# Designing a nanobody against calsequestrin-2

Target, human calsequestrin-2: LNFPTYDGKDRVVSLSEKNFKQVLKKYDLLCLYYHEPVSSDKVTQKQFQLKEIVLELVAQVLEHKAIGFVMVDAKKEAKLAKKLGFDEEGSLYILKGDRTIEFDGEFAADVLVEFLLDLIEDPVEIISSKLEVQAFERIEDYIKLIGFFKSEDSEYYKAFEEAAEHFQPYIKFFATFDKGVAKKLSLKMNEVDFYEPFMDEPIAIPNKPYTEEELVEFVKEHQRPTLRRLRPEEMFETWEDDLNGIHIVAFAEKSDPDGYEFLEILKQVARDNTDNPDLSILWIDPDDFPLLVAYWEKTFKIDLFRPQIGVVNVTDADSVWMEIPDDDDLPTAEELEDWIEDVLSGKIN

Starting nanobody binder, numbered sequentially rather than by an antibody scheme: QVQLQESGGGLVQAGGSLRLSCTTSGFKFSRYAFSWFRQAPGEEREFVGAISWNSGSTDYADSVKGRFTISRDNAKNTFYLQMNSLKTEDTAVYYCAASKLRYFDYTPSEYDYWGQGTQVTVSS

Modelled complex:
């Protein structure tokens, strides 16, 4: 995504007790940066300046959308922050109608633009044709759900739509009211299927029909797939979701022939091991994180644009990487499985 | 159809405790900030305390700070006012309130939805 040169127009508003009600009423969608006090600390000042520039660029790119961009100073407006329920300085909050969403991803202009554009869409995508079924089936790298309901007036559809709002825009929710589509997808009335990324078969969510709370609980309990793509818009939340203090991390550049092949091997490993509750591989495409490549290469001491798999300790960022020689074939699925077993048993740490 | 309903009021001796409940329906409870107000005869409604939508922030009137605690239970669509060390000046009709907006405020005019009120009487 190529961003325009900043045109000098100030679009990000500083909120205060005096103006916040007017600003909240003006916008249905509001991007709010709750920032640390601006201080003499050089690191904090630089971080604030960079984030302010990011917000101004996002506001410029999205100026044709009815989206507001605001900041709240944690010290100067402590009472306002209390009223709004903000409790973590440095957080970005998205206010959509009566919802408040805490953004827990990379604070980068392209990430925020795409996140906000996704968030203004309906929480549930309706599928009513064979072409739309094919499009749904091509989505393999997201958690997705699909349900069959009588109509949009169904209490069960409404519960499904409410559950979708909990997870928008991170998890893809689909619905159909068409019997032909439901037959194609082997969906029974009021049944919801849950698709784990990269798996051949979905899980029918048990005990239909469902309340909103039952759907939300099921999805929360299944948010750690055996293989998952690290996404900029939720990267910090994903990183916090470790298993026993570690992450198994795989770098595979999808656009590169070797990265593509390595990713296909990783998918096979995941399919063959999806019953192992102790295994969740984080796939990182370095093309998704251009601003972090240099930092990660320095931290892990690896080349991110070659196939890599390793284990990273979440406390100190120590890591151990499987040796994949430059002039050799990629590891087989069995070699990856053996290495993974050594990691999970504690033989490699 | 949004509804708020208080319960738990009654007569209590000074120094005693009461717990008020506000049960809600007709909206997404987890998305709202809630407040308790009280009104003695001949007085304006007075802010008692509030809790944010995510329970990350509470605030209280100076007259009740340290004695009253607000909490919420999203699973039951209910929020509470625990009143300890009650004084005779706490005698009032207690109201729960919610706003269409996701913030709390100290002024009754900021709130769109109200309960019918529950009487709390503190005897000496």
């Amino acid at each position: 995504l190529n961003f325009p040169t900043y045109d000098g127009k100030d679009r990000v508003v500083s909120l205060s007790e005096k103006n916040f009600k007017q600003v909240l009423k003006k916008y249905d969608l509001l991007c709010l940066y709750y920032h640390e006090p601006v201080s003499s600390d050089k690191v904090t000042q630089k971080q604030f300046q960079l984030k302010e520039i990011v917000l101004e660029l996002v506001a410029q790119v999205l100026e044709h959308k009815a989206i507001g961009f605001v900041m709240v100073d944690a010290k100067k407006e402590a009472k306002l922050a209390k009223k709004l329920g903000f409790d973590e300085e440095g957080s970005l909050y998205i206010l959509k109608g009566d919802r408040t969403i805490e953004f827990d991803g990379e604070f980068a202009a392209d990430v925020l633009v795409e996140f906000l554009l996704d968030l203004i869409e309906d929480p549930v995508e309706i599928i009513s044709s064979k072409l739309e079924v094919q499009a749904f089936e091509r989505i393999e790298d997201y958690i997705k759900l699909i349900g069959f309901f009588k109509s949009e007036d169904s209490e069960y559809y409404k519960a499904f739509e409410e559950a979708a709002e909990h997870f928008q825009p991170y998890i893809k929710f689909f619905a159909t009211f068409d019997k032909g589509v439901a037959k194609k997808l082997s969906l029974k009335m009021n049944e919801v299927d849950f698709y784990e990324p990269f798996m051949d078969e979905p899980i029918a969510i048990p005990n239909k029909p469902y309340t909103e709370e039952e759907l939300v609980e099921f999805v929360k309990e299944h948010q750690r797939p055996t293989l998952r793509r690290l996404r900029p818009e939720e990267m910090f939340e994903t990183w916090e979701d470790d298993l026993n203090g570690i992450h198994i991390v795989a770098f595979a550049e999808k656009s590169d022939p070797d990265g593509y092949e390595f990713l296909e091997i990783l998918k096979q490993v995941a399919r063959d091991n999806t019953d192992n509750p102790d295994l969740s591989i984080l796939w990182i495409d370095p093309d998704d994180f251009p601003l972090l490549v240099a930092y990660w290469e320095k931290t892990f001491k690896i080349d991110l644009f070659r196939p890599q798999i390793g284990v990273v300790n979440v406390t100190d960022a120590d890591s151990v990487w499987m040796e994949i020689p430059d002039d050799d074939d990629l590891p087989t699925a069995e070699e990856l499985e053996d290495w993974i077993e050594d990691v999970l048993s504690g033989k490699i740490n | 159809q949004v509804q708020l309903q208080e319960s738990g009021g009654g007569l209590v001796q000074a120094g005693g405790s009461l717990r008020l409940s506000c049960t809600t329906s007709g909206f997404k409870f987890s998305r709202y900030a809630f407040s308790w107000f009280r009104q003695a005869p001949g007085e304006e409604r007075e802010f008692v305390g509030a809790i944010s939508w995510n329970s990350g922030s509470t605030d209280y009137a100076d007259s009740v700070k340290g004695r009253f605690t607000i909490s919420r239970d999203n699973a039951k669509n209910t929020f509470y006012l625990q009143m300890n060390s009650l004084k005779t000046e706490d005698t009032a009709v207690y109201y729960c309130a919610a706003s269409k907006l996701r913030y709390f405020d100290y002024t009754p005019s900021e709130y769109d939805y109200w309960g019918q009120g529950t009487q709390v009487t503190v005897s000496s």

Every structure and outcome below is a computed prediction, not a measurement.

## Trial 1

Problem: True or false: together, Trp53Ile, Phe104Asp and Asp105Arg change the starting binder's predicted binding very little.

Solution: False; predicted binding deteriorates sharply, so the starting sequence remains the working design. Originally, binder Trp53 hydrogen-bonds to the backbone of target Leu84, Phe104 rests against target Lys82 and Lys83, and Asp105 forms salt bridges with target Lys21 and Lys83. The variant cannot be placed reliably on the target. Removing aromatic rings and putting positive charge beside lysines are both plausible causes.

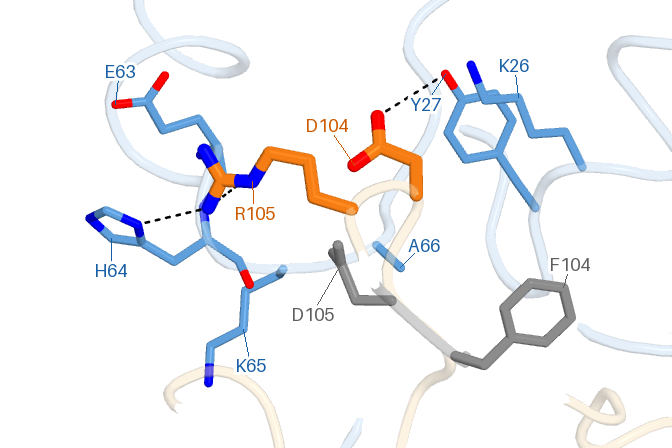
Phe104Asp and Asp105Arg near target Lys26, Tyr27, Glu63 and Lys65, with the old binder overlaid on the new pose (old side chains gray, new orange, target blue). The close-ups each come from a single predicted structure, whose polar contacts are dashed; only those that persist from model to model count as bonds in the text.

## Trial 2

Problem: Does the Asn54Ser, Ser55Gly, Leu101Tyr variant retain less predicted affinity than the working design?

Solution: No, it is predicted to hold more and becomes the working design. In CDR2, Ser54 preserves asparagine's hydrogen bond to the backbone of target Gly85, while positions 55 and 101 make no lasting contact. Binder Arg102 gains a hydrogen bond to target Thr100, although CDR1 loses salt bridges to target Glu162 and Glu165. No single mutation can be credited.

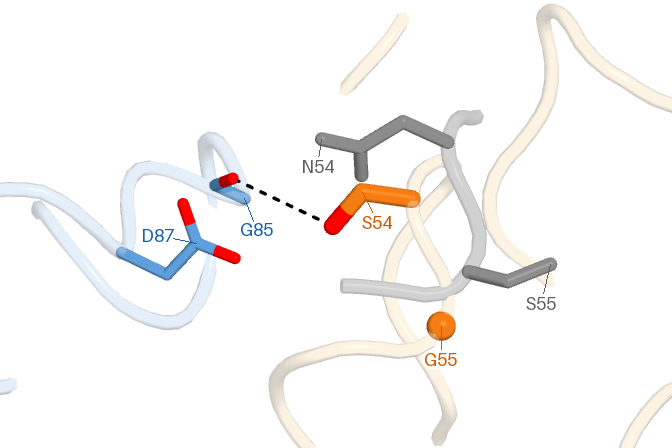
Asn54Ser and Ser55Gly beside target Gly85 and Asp87.

## Trial 3

Problem: Would Phe29Leu, Ala98Lys and Tyr111Phe disrupt binding?

Solution: Yes, predicted binding weakens slightly, and the mutations are dropped. None of these CDR1 and CDR3 positions steadily touches the target, before or after. Other CDR1 residues gain contacts, but binder Arg102 loses its hydrogen bond to target Thr100, suggesting an indirect cost.

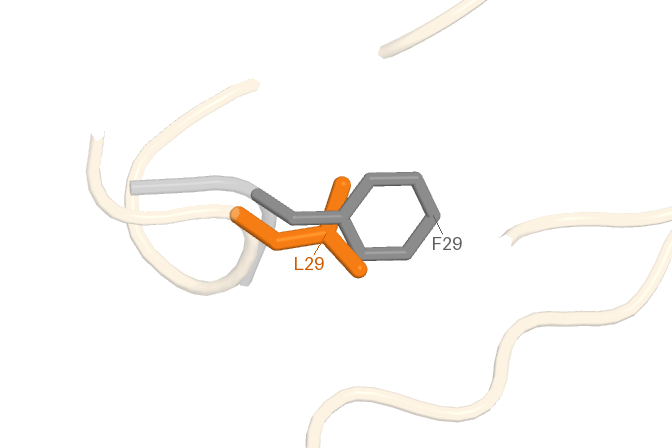
Phe29Leu, with no target residue nearby.

## Trial 4

Problem: Does Lys28Arg reduce the binder's predicted affinity?

Solution: Yes, it does, so lysine stays. This CDR1 side chain trades its salt bridge with target Glu212 for bridges with target Asp98 and Glu165. The charge is unchanged, so side-chain shape or choice of partner may matter here.

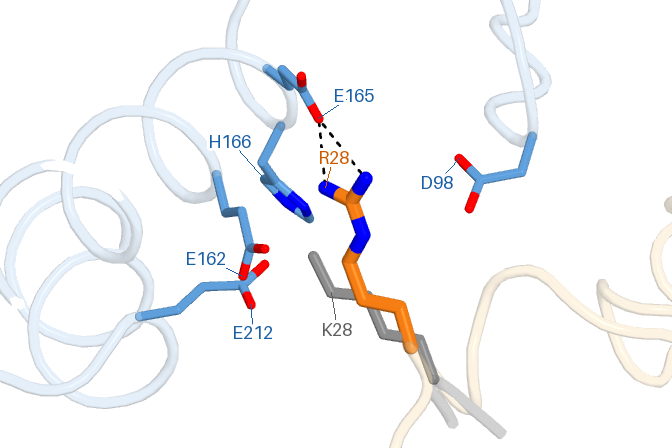
Lys28Arg among target Asp98, Glu162, Glu165, His166 and Glu212.

## Trial 5

Problem: Does the Phe27Arg, Lys28Thr, Phe29Leu variant show enhanced affinity over the working design?

Solution: No, predicted affinity is comparable, and it is set aside. Neutral Thr28 gives up the salt bridge to target Glu212, while Arg27 forms one with target Glu213 and Leu29 stays out of contact. A neighboring positive charge may compensate along this acidic patch.

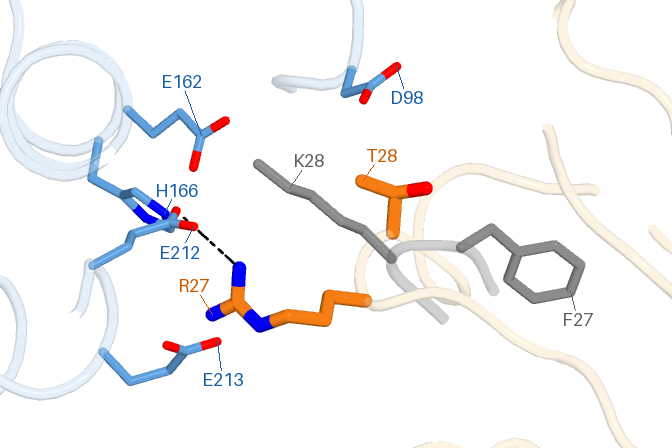
Lys28Thr and Phe27Arg near target Glu162, Glu212 and Glu213.

## Trial 6

Problem: True or false: compared with the working design, Phe29Leu, Ser30Asp and Ala98Thr change binding very little.

Solution: False; predicted binding improves, and all three are carried forward. None makes steady target contact, so they may act through loop shape. Binder Lys28 gains a salt bridge to target Glu162, and binder Tyr32 and Asp59 settle against target Asp98 and Lys82, respectively. Some contacts disappear, including binder Asp105's bridge to target Lys83.

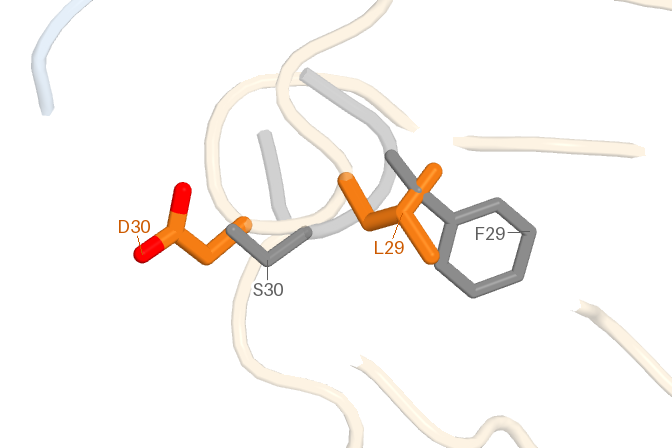
Ser30Asp and Phe29Leu, with no target residue nearby.

## Trial 7

Problem: Would Gly56Ser disrupt binding?

Solution: No, modelled binding looks undisturbed, and glycine stays. Binder Gly56 only grazes target Asp87, whereas serine hydrogen-bonds to it. Meanwhile, binder Lys28 loses its bridge to target Glu162. The changes may offset, or the new bond may merely replace one with water.

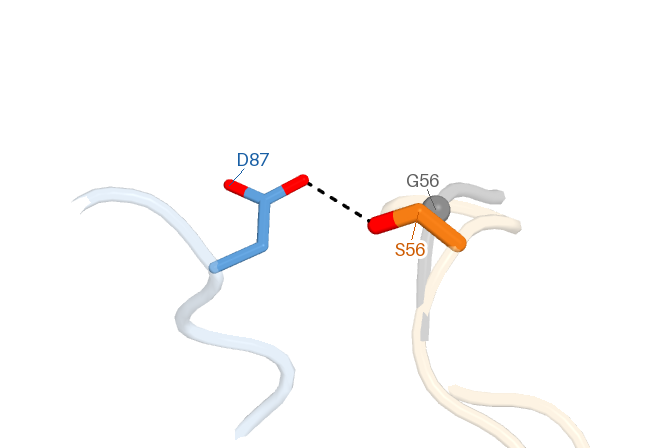
Gly56Ser beside target Asp87.

## Trial 8

Problem: Do Lys28Arg, Gly56Ser and Ser57Thr reduce the binder's affinity?

Solution: No, they leave predicted affinity about as it is and are not kept. Arg28 retains the bridge to target Glu212 and exchanges target Glu162 for a hydrogen bond with His166. Ser56 bonds to target Asp87, and Thr57 to the backbone of target Lys82. The added polar contacts bring no net predicted benefit.

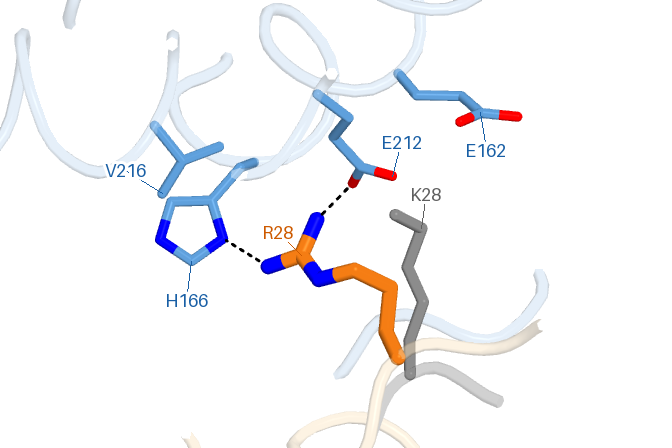
Lys28Arg near target Glu162, His166, Glu212 and Val216.

## Trial 9

Problem: Does the Lys28Arg, Thr98Lys, Lys100Thr variant show enhanced affinity?

Solution: No, computed affinity is comparable, and the working design stands. Arg28 pairs with target Glu212 but not Glu162, and binder positions 98 and 100 remain without steady contact. New packing, including binder Tyr101 against target Lys25, may balance the lost salt bridge between binder Asp59 and target Lys82.

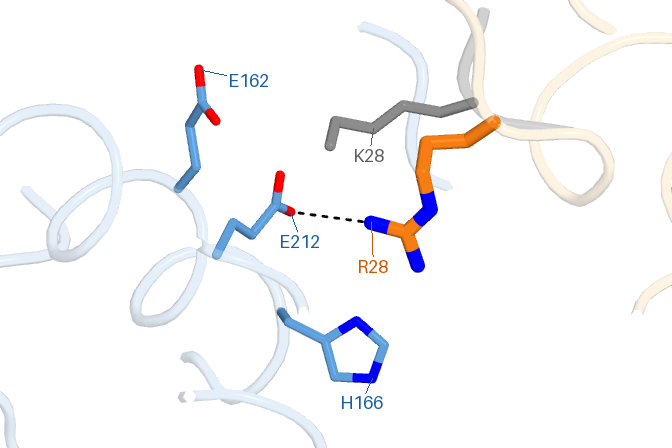
Lys28Arg near target Glu162, His166 and Glu212.

## Trial 10

Problem: True or false: Gly56Ser, Ser57Thr and Tyr101Trp change binding very little.

Solution: True; predicted binding is similar, and they are not adopted. Ser56 and Thr57 again hydrogen-bond to target Asp87 and the Lys82 backbone, while the larger ring at binder position 101 finds no stable partner. Extra hydrogen bonds from this part of CDR2 appear to offer little.

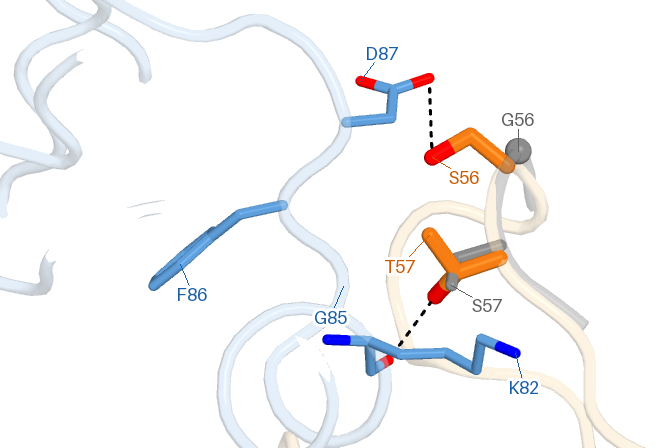
Ser57Thr and Gly56Ser beside target Lys82, Gly85, Phe86 and Asp87.

## Trial 11

Problem: Does the Thr98Ala variant retain less affinity than the working design?

Solution: Yes, it is predicted to retain less, so threonine stays. Neither side chain steadily contacts the target. Yet with alanine, binder Tyr32 leaves target Asp98, and binder Arg102 loses hydrogen bonds to target Thr100 and the Arg99 backbone. This reversal isolates one mutation from trial 6 and suggests that threonine helps position the contacting loops.

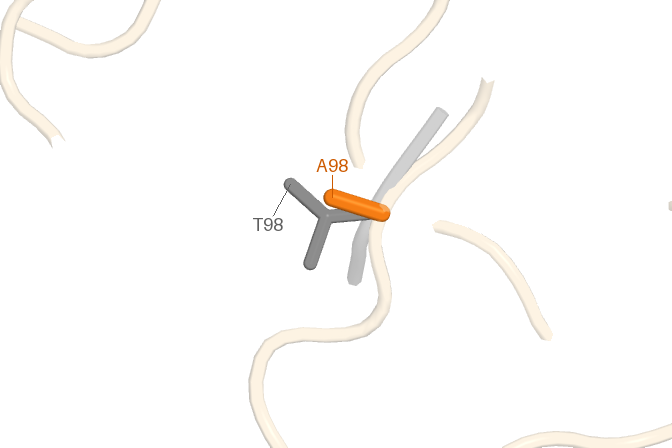
Thr98Ala, with no target residue nearby.

## Trial 12

Problem: Would Thr98Lys and Ser99Ala disrupt binding?

Solution: No, they slightly enhance predicted binding and enter the working design. Both sit at the start of CDR3 without lasting target contact. Binder Asp105 regains its bridge to target Lys83 as binder Lys28 loses target Glu162. A small loop adjustment is plausible, but cannot be assigned to either mutation.

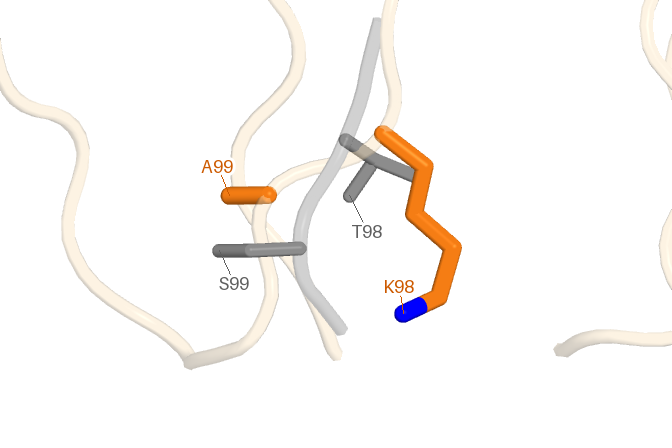
Thr98Lys and Ser99Ala, with no target residue nearby.

## Trial 13

Problem: Do Ala99Ser and Lys100Thr reduce the binder's affinity?

Solution: No, expected affinity hardly moves, and the working design is unchanged. Neither position engages the target, before or after. Binder Arg102 and Asp105 gain packing against target Asp98 and Lys83, respectively, without evident benefit.

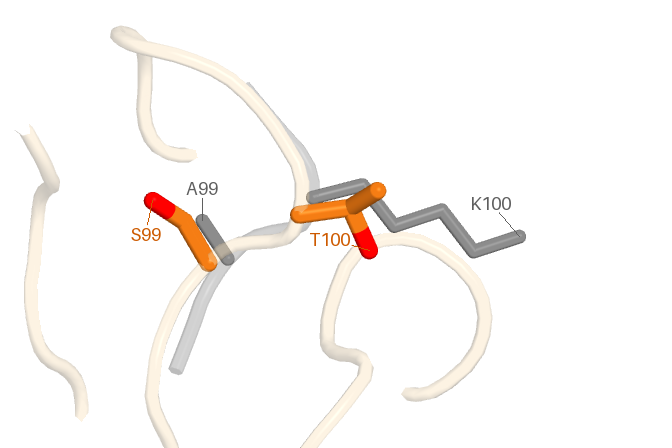
Ala99Ser and Lys100Thr, with no target residue nearby.

## Trial 14

Problem: Does the Ala99Asn, Lys100Arg variant show enhanced affinity?

Solution: No, predicted affinity is diminished, and the pair is dropped. Neither position gains or loses a target contact, so the contacts do not explain the result. The bulkier side chains might strain CDR3.

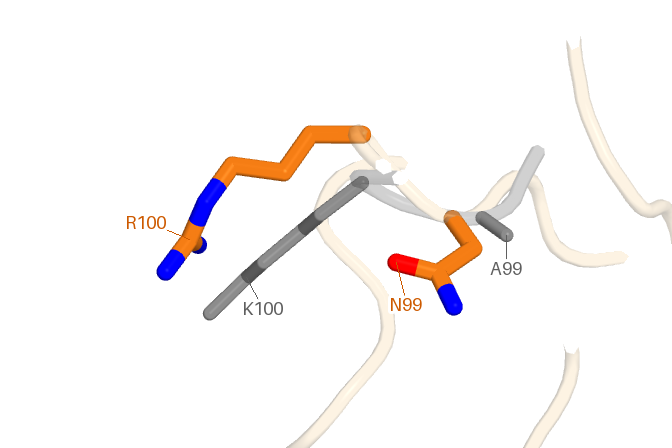
Lys100Arg and Ala99Asn, with no target residue nearby.

## Trial 15

Problem: True or false: Arg31Asn changes binding very little.

Solution: False; predicted binding deteriorates, so arginine stays. In CDR1, Arg31 lies against target Asp98 and Arg99 and forms a salt bridge with the aspartate. The shorter, neutral asparagine only brushes that aspartate, and binder Arg102 loses its bond to the target Arg99 backbone. Arginine's contacts apparently outweigh any repulsion from target Arg99.

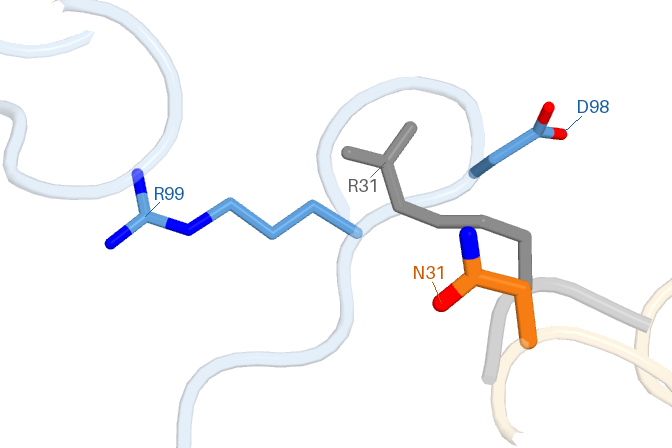
Arg31Asn beside target Asp98 and Arg99.

## The final design

The best design comes from trial 12: QVQLQESGGGLVQAGGSLRLSCTTSGFKLDRYAFSWFRQAPGEEREFVGAISWSGGSTDYADSVKGRFTISRDNAKNTFYLQMNSLKTEDTAVYYCAKAKYRYFDYTPSEYDYWGQGTQVTVSS

It carries Phe29Leu, Ser30Asp, Asn54Ser, Ser55Gly, Ala98Lys, Ser99Ala and Leu101Tyr. Its predicted binding is far better than the starting binder's, and its interface is confidently modelled.

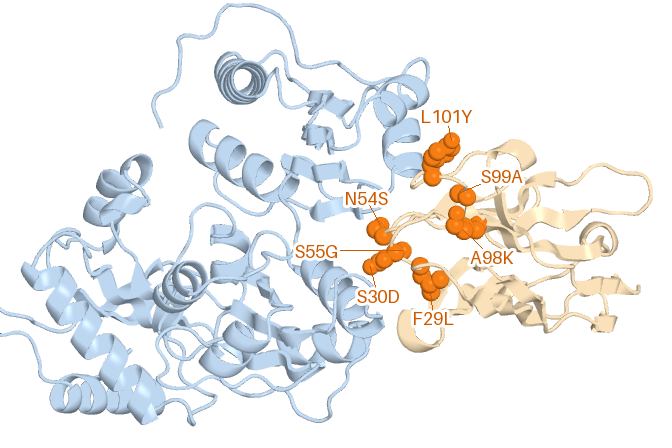
The final complex, with the target pale blue, the binder pale orange and mutated side chains as orange spheres.

## What this target wants

In CDR3, the predictions favor aromatic and acidic side chains against the target's lysine-rich helices. Binder Tyr103 nestles among target Phe20, Lys21, Leu24, Lys83 and Leu84, while binder Tyr101, Phe104 and Tyr106 lie along lysines. Binder Asp105 and Glu110 pair with target Lys21, and Asp105 also reaches target Lys83. Binder Arg102 hydrogen-bonds to target Gly97, Arg99 and Thr100.

In CDR2, Trp53 and Ser54 bond to the target backbone at Leu84 and Gly85, and binder Asp59 pairs with target Lys82. CDR1 supplies positive charge, with Arg31 facing target Asp98 and the more tolerant Lys28 facing target Glu212. Most of these roles are inferred from modelled contacts rather than single mutations.

The predictions favor preserving these contacts while tuning the residues that support them, such as binder position 98, where threonine outperforms alanine and lysine works alongside Ala99. They disfavor stripping Trp53, Phe104 and Asp105 together, replacing Arg31 with asparagine, or combining Asn99 with Arg100. Arginine at binder position 28 and extra hydrogen bonds from positions 56 and 57 bring no predicted advantage.